Designing a minibinder against a Pseudomonadota acyltransferase domain protein

The surface covered by this binder is a largely hydrophobic stretch of helices and neighboring loops, with a few basic side chains. It belongs to a phospholipid/glycerol acyltransferase domain-containing protein from Pseudomonadota. The binder has 71 residues and three helices. Every structure and binding effect described here is computed, not measured.

Target sequence: MIRDLTAKLASIAIMMFARALTAARAIWHETGLPPKQSIYFANHSSHGDFVLVWAVLPPWLREHARPVAGAEYWLKSKLSAFIGRDVFDAVLIERDATARTQDPVEQMTAILNDGSSLILFPEGTRNQTEARLLPFKSGLYHLACKRPDVALVPVWINNLNRVMPKGEFVPIPLICTVSFGEPMRLKAQETKDEFIARAEAALLSLAPSSTEDNA

Starting binder sequence: SEEERNLAEAVTRLARLLFRLAGEAIKARAEGNMSMLEAIARFFATLWKDDTPEELNRAIRELEEELARQQ

Predicted structure:
């Protein structure tokens, strides 16, 4: 009871803060809003990236969207664990294969079988490089194999001010857009490499050019 | 339990701070106060990057100092 009320309060506060700070806007694909159940796959540059996707979703899609996040980061304190588990209902994945007691794909498949959506980051780690996108890990493909009926929706998180002023490195999401692309599904006879390449291309197609940034 | 009560208090304190910071961000954006927006963004990044009690308290103090400079 107190735990549920506290989680609700925190959820509202986080959503309001994230939207206020970033001026975040959703850019929907021309086909409209995503399907009720979707696997959202996004580029990843910070631990809180899923908050932006989560915050811009309409309430009826957000209600069932569970972010996939690294357990190590979120379980390091009671506060962060409460936020990850109770506020976001995150699917916490142990990234160290030697410490893992559960296959991440099976864990995520179980969540999809329960009717939930997922927000995940197929790069497998935060992209701290100059590349626009790191190569995808295979988990997205294997998940698509387990549930080929579920739409995969590319999502590009654009942080227009990514370099900290005054020499400190902190991403500054002072103007942020979250672009949702065309829903896609695994095709018949599509190999892993073909699917991953298509998914990478779909996600990259949402990234703004320098010309679009200036428009 | 006492542990559950302490956690609820910490989360509630965080929520109140976030509501205030949302207001400050809206005000700062409307006024073009990039220094304030950067301070708020730094606090947010510190919150999710390194969330030990010591780092959280440092982030709060830095934000309070920036608020004082705006007056």
């Amino acid at each position: 009871m107190i735990r549920d009320l506290t989680a609700k309060l925190a959820s509202i506060a986080i959503m309001m803060f994230a939207r206020a700070l970033t001026a975040a806007r959703a850019i929907w694909h021309e086909t409209g809003l995503p399907p009720k159940q979707s696997i959202y796959f996004a580029n990843h540059s910070s631990h809180g990236d899923f908050v932006l996707v989560w915050a811009v979703l309409p309430p009826w899609l957000r209600e069932h969207a569970r972010p996939v996040a690294g357990a190590e980061y979120w379980l390091k304190s009671k506060l962060s664990a409460f936020i990850g588990r109770d506020v976001f209902d995150a699917v916490l994945i142990e990234r160290d294969a030697t410490a893992r007691t559960q296959d991440p794909v099976e864990q995520m498949t179980a969540i999809l079988n329960d009717g939930s959506s997922l927000i995940l980051f197929p790069e497998g780690t935060r992209n701290q490089t100059e590349a626009r996108l790191l190569p995808f890990k295979s988990g997205l493909y294997h998940l698509a194999c387990k549930r080929p009926d579920v739409a995969l929706v590319p999502v590009w998180i654009n942080n227009l001010n990514r370099v900290m002023p005054k020499g400190e490195f902190v991403p500054i999401p002072l103007i942020c857009t979250v672009s949702f692309g065309e829903p896609m599904r695994l095709k018949a006879q599509e190999t892993k490499d073909e699917f991953i390449a298509r998914a990478e291309a779909a996600l990259l197609s949402l990234a703004p050019s320098s010309t679009e940034d200036n428009a | 339990s006492e542990e559950e009560r302490n956690l609820a208090e910490a989360v509630t304190r965080l929520a109140r701070l976030l509501f205030r910071l949302a207001g400050e961000a809206i005000k700062a954006r409307a006024e073009g106060n990039m220094s304030m927006l950067e301070a708020i963004a730094r606090f947010f990044a510190t919150l999710w990057k390194d969330d030990t009690p010591e780092e959280l308290n440092r982030a709060i103090r830095e934000l309070e100092e920036e608020l004082a400079r705006q007056q």

Each mutant is made from, and compared with, the running best, which is initially the starting binder.

Q: What does V11F do in the binder's first helix?

A: It is strongly disfavored by the calculation and is dropped. V11 rests against target T6 and F82, whereas the mutant cannot be placed reliably on the target. A phenyl ring is probably too large for the space that valine fills.

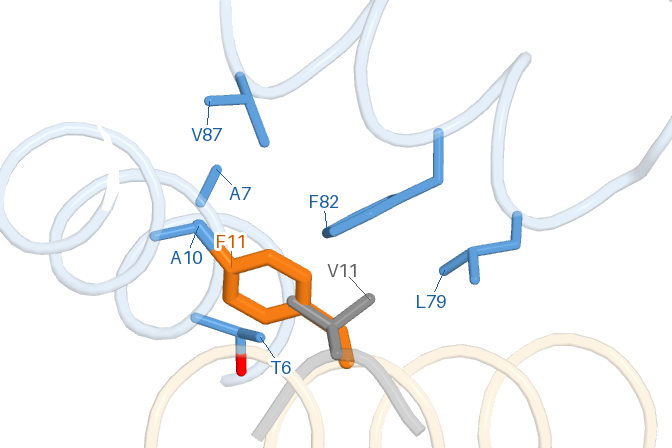
V11F near target T6, L79 and F82, with the old side chain gray, the new one orange and target residues blue. The close-ups each come from a single predicted structure, whose polar contacts are dashed; a bond that most other predictions lack is treated as absent in the text.

Q: How does A15E, one turn further along, fare?

A: This mutant is predicted to bind far more weakly, so alanine stays. A15 lies against target L9, and with glutamate no dependable binding arrangement emerges. The likely cost is forcing a longer, charged side chain against a nonpolar surface.

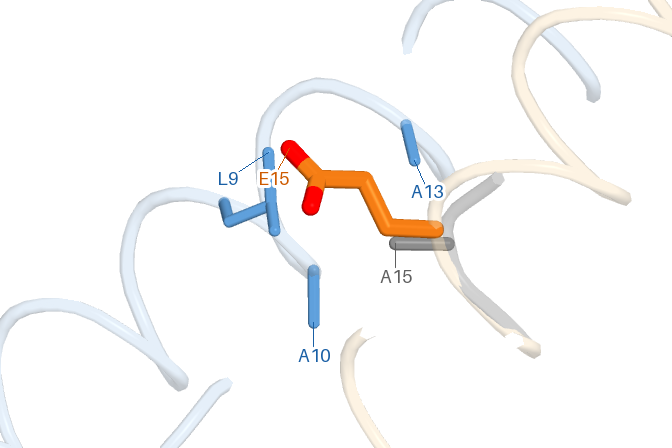
A15E laid onto the earlier design's pose, beside target L9, A10 and A13.

Q: What follows from A8L, also in helix 1?

A: The mutant is predicted to bind more tightly and becomes the running best. Alanine only grazes target T6, while leucine packs against target R3, T6 and F82. Binder E4 also gains a salt bridge to target R3. Leucine seems to fill space that alanine leaves empty.

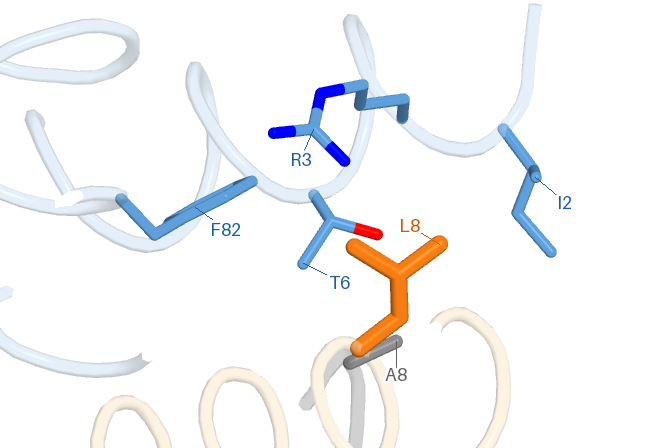
A8L among target I2, R3, T6 and F82.

Q: What is the effect of W48T in helix 2?

A: The prediction is essentially unchanged, and tryptophan is retained. Its ring lies against target W74, whereas the threonine mutant has a backbone hydrogen bond to target Y73. That aromatic packing appears dispensable in this design.

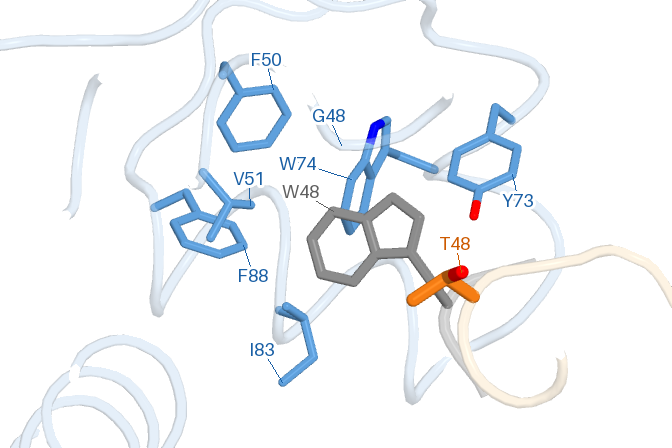
W48T with target G48, Y73, W74 and I83.

Q: How does the calculation treat F19Y in helix 1?

A: It disfavors the change heavily, and the running best stands. F19 nestles among target L9, I12, A13 and M16, but the tyrosine mutant finds no convincing fit. Its added hydroxyl may be crowded in this nonpolar patch, or buried without a hydrogen-bond partner.

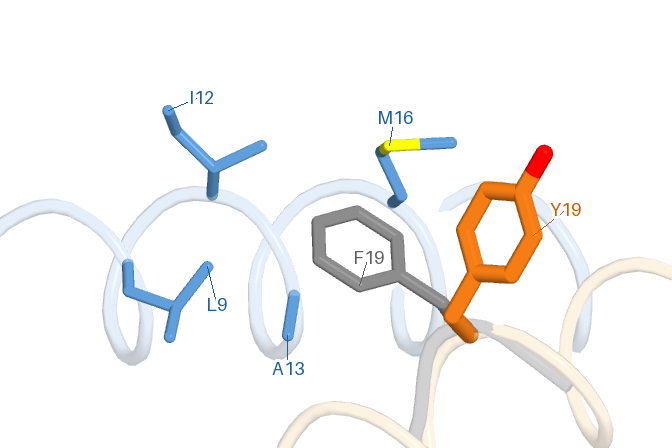
F19Y beside target L9, I12, A13 and M16.

Q: What happens with F44A in helix 2?

A: The mutant performs about equally in silico and is not kept. Alanine still touches target F17, as phenylalanine does, and binder D50 gains a salt bridge to target K76. The contact with F17 evidently does not require a ring.

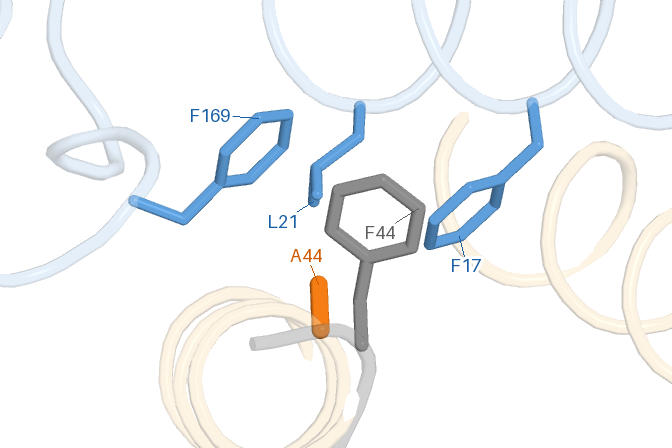
F44A near target F17, L21 and F169.

Q: How does D50V, in the loop after helix 2, compare?

A: It outperforms the running best in silico and is carried forward with A8L. Aspartate brushes target Y73, and valine brushes target L79, while binder W48 gains packing against target Y73. Removing the charge may help this region settle beside hydrophobic residues, since valine's own contact is slim.

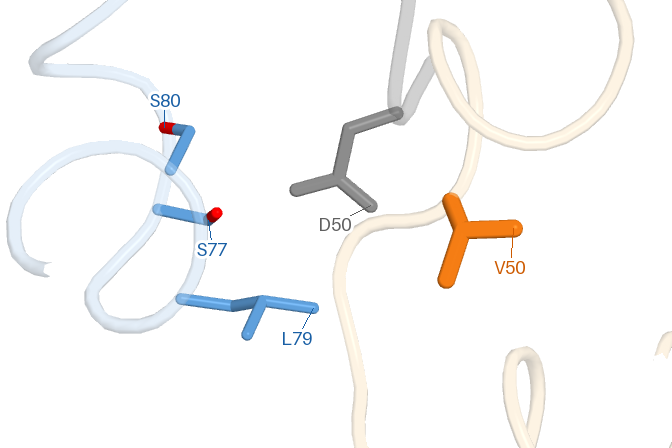
D50V alongside target S77, L79 and S80.

Q: What does F19M do in helix 1?

A: Predicted binding stays about level, and F19 remains. Methionine packs against target A13 but lacks the ring's contacts with target L9, I12 and M16. Taken with F19Y, this suggests that the patch accepts a flexible nonpolar side chain much more readily than a ring bearing a hydroxyl.

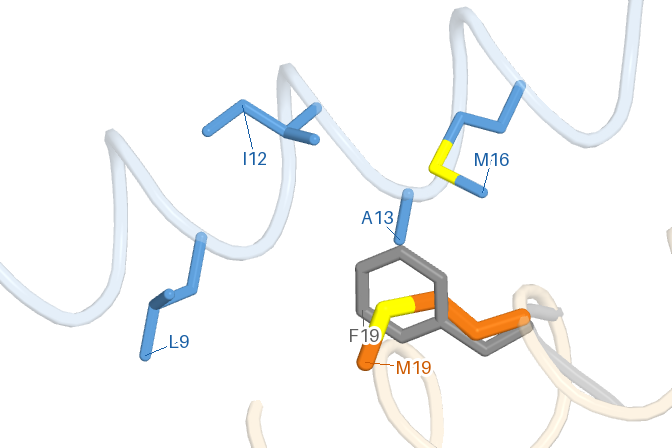
F19M beside target L9, I12, A13 and M16.

Q: What comes of F44A in the design carrying A8L/D50V?

A: Here the change is favored by the calculation and joins the running best. Either side chain touches target F17, so the contacts do not explain the gain. Only D50V separates this mutant from the earlier F44A mutant, which suggests that the value of a small residue here depends on the loop.

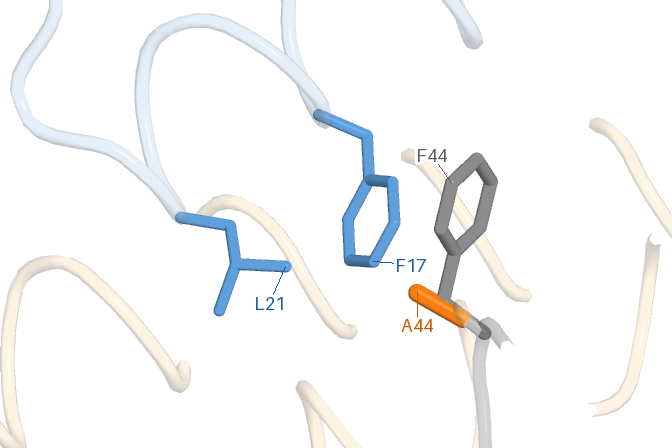
F44A with target F17 and L21.

Q: Where does the loop change D51S leave the design?

A: It is about where it was in silico, so D51 stays. Serine keeps the backbone hydrogen bond to target S77 but loses the salt bridge to target K76, while binder L37 picks up target P173. The salt bridge may contribute little, or the new packing may offset its loss.

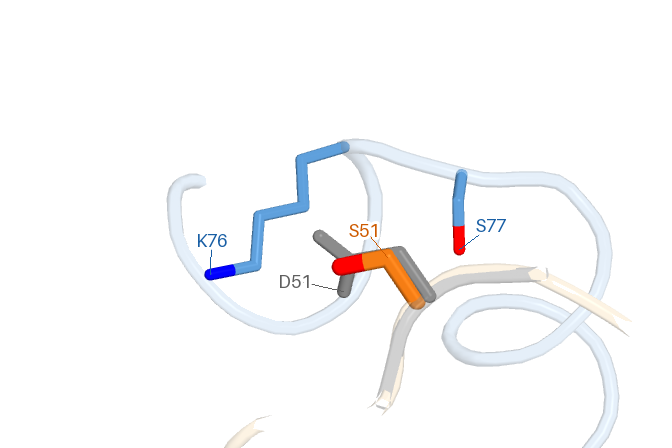
D51S next to target K76 and S77.

Q: How does A41L in helix 2 perform?

A: The calculation shows no clear preference, and alanine is kept. A41 contacts target L21, whereas leucine contacts target L174 instead. Trading one hydrophobic contact for another plausibly brings no net benefit.

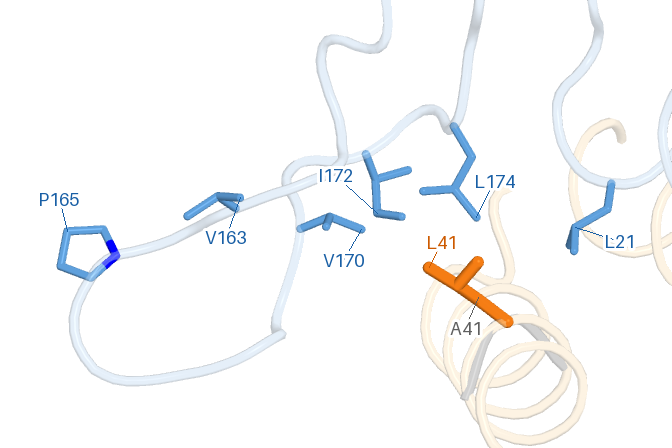
A41L among target L21, I172 and L174.

Q: What is the result of L63M in helix 3?

A: Tighter binding is predicted, and this mutant becomes the running best. Neither side chain makes a lasting contact with the target, although binder R29 gains a hydrogen bond to the backbone of target A20. Any benefit is presumably indirect, perhaps through the way the binder's helices pack together.

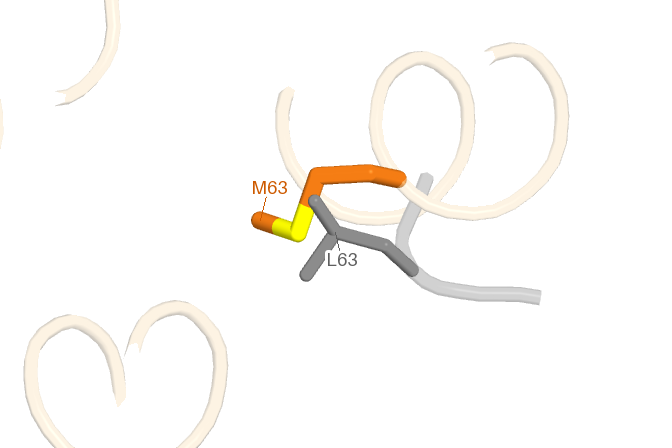
L63M, with no target residue close enough to be drawn.

Q: What does L37M in helix 2 bring?

A: It is neither favored nor disfavored by the calculation and is set aside. Leucine and methionine both merely skim target L21, so exchanging these similar nonpolar residues probably alters little.

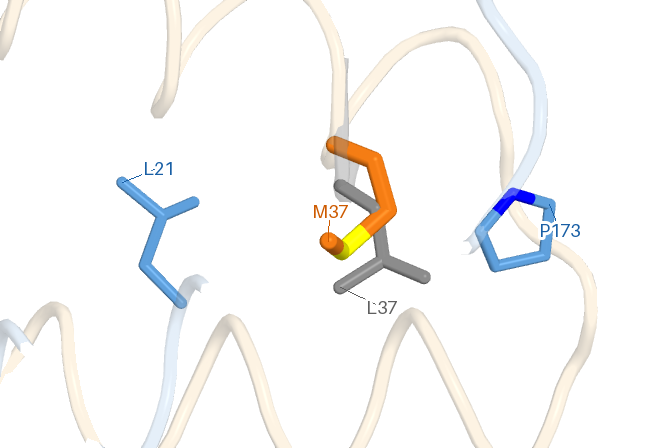
L37M near target L21 and P173.

Q: How does E4D, near the start of helix 1, turn out?

A: The mutant is predicted to bind about as well, and E4 is retained. Glutamate forms a salt bridge with target R3, while the shorter aspartate has no persistent target contact. This hints that the earlier gain from A8L owes more to leucine's packing than to the accompanying salt bridge.

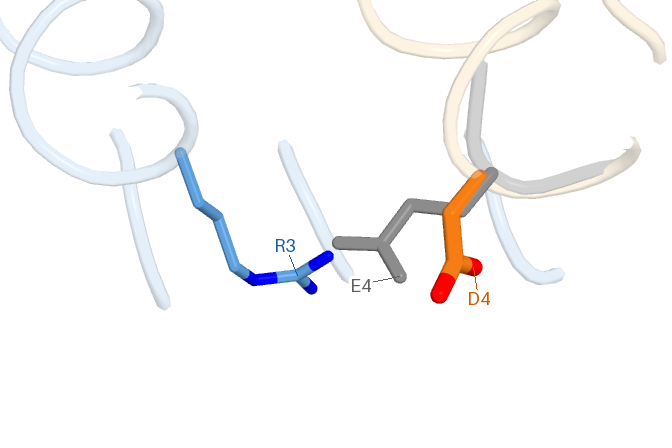
E4D beside target R3.

Q: What happens with A22T in helix 1?

A: It roughly matches the running best in silico and is not adopted. Alanine lightly touches target M16, F17 and A20. Threonine packs against target M16 and A20 and hydrogen-bonds to the backbone of target F17. The cost of stripping water from its hydroxyl may cancel the benefit of these closer contacts.

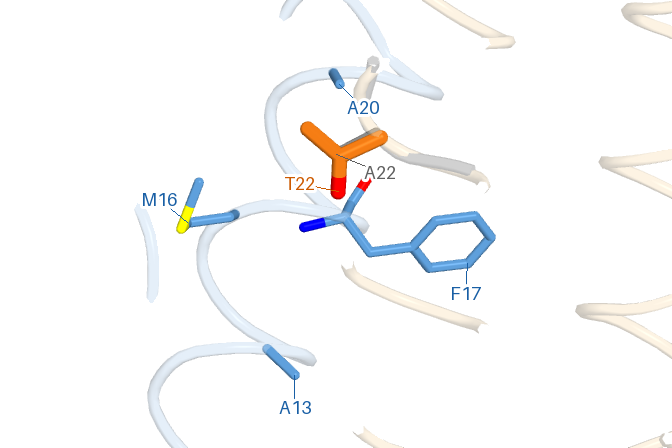
A22T among target A13, M16, F17 and A20.

The overall best design carries A8L/F44A/D50V/L63M. It far outperforms the starting binder in silico, and its interface is modelled with confidence.

Final binder sequence: SEEERNLLEAVTRLARLLFRLAGEAIKARAEGNMSMLEAIARFAATLWKVDTPEELNRAIREMEEELARQQ

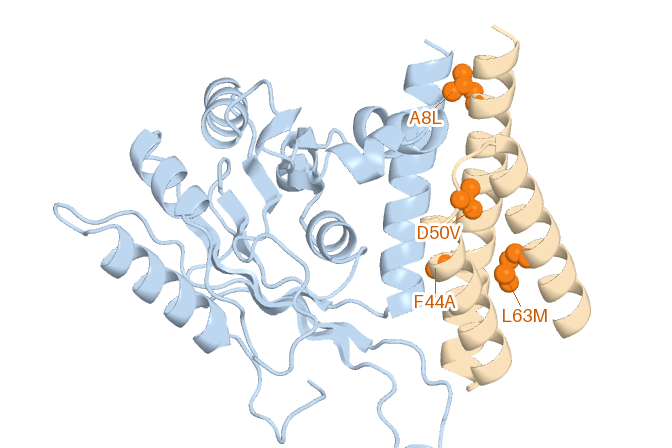
The whole final complex, with the target pale blue, the binder pale orange and the side chains of A8L/F44A/D50V/L63M as orange spheres.

Against this target, the predictions favor a closely fitted hydrophobic face on binder helix 1. Binder L7, L8 and V11 gather around target F82, with leucine preferred to alanine at position 8. Binder A15, L18, F19, L21, A25 and I26 follow the target helix from L9 to A20, and binder R29 hydrogen-bonds to the backbone at its end. Position 11 appears to need a compact side chain, position 15 a small uncharged one, and position 19 a nonpolar one such as phenylalanine or methionine.

Beyond helix 1, binder I40 and A44 cover target F17, W48 meets target Y73 and W74, and D51 reaches target K76 and S77, though threonine at 48 or serine at 51 does about as well. The calculation prefers valine to aspartate at binder position 50, alanine at 44 once that valine is present, and methionine at 63, away from the interface.

The changes to avoid, by these predictions, are a bulky ring at binder position 11, glutamate at 15 and tyrosine at 19. An extra salt bridge or hydrogen bond does not by itself ensure tighter predicted binding.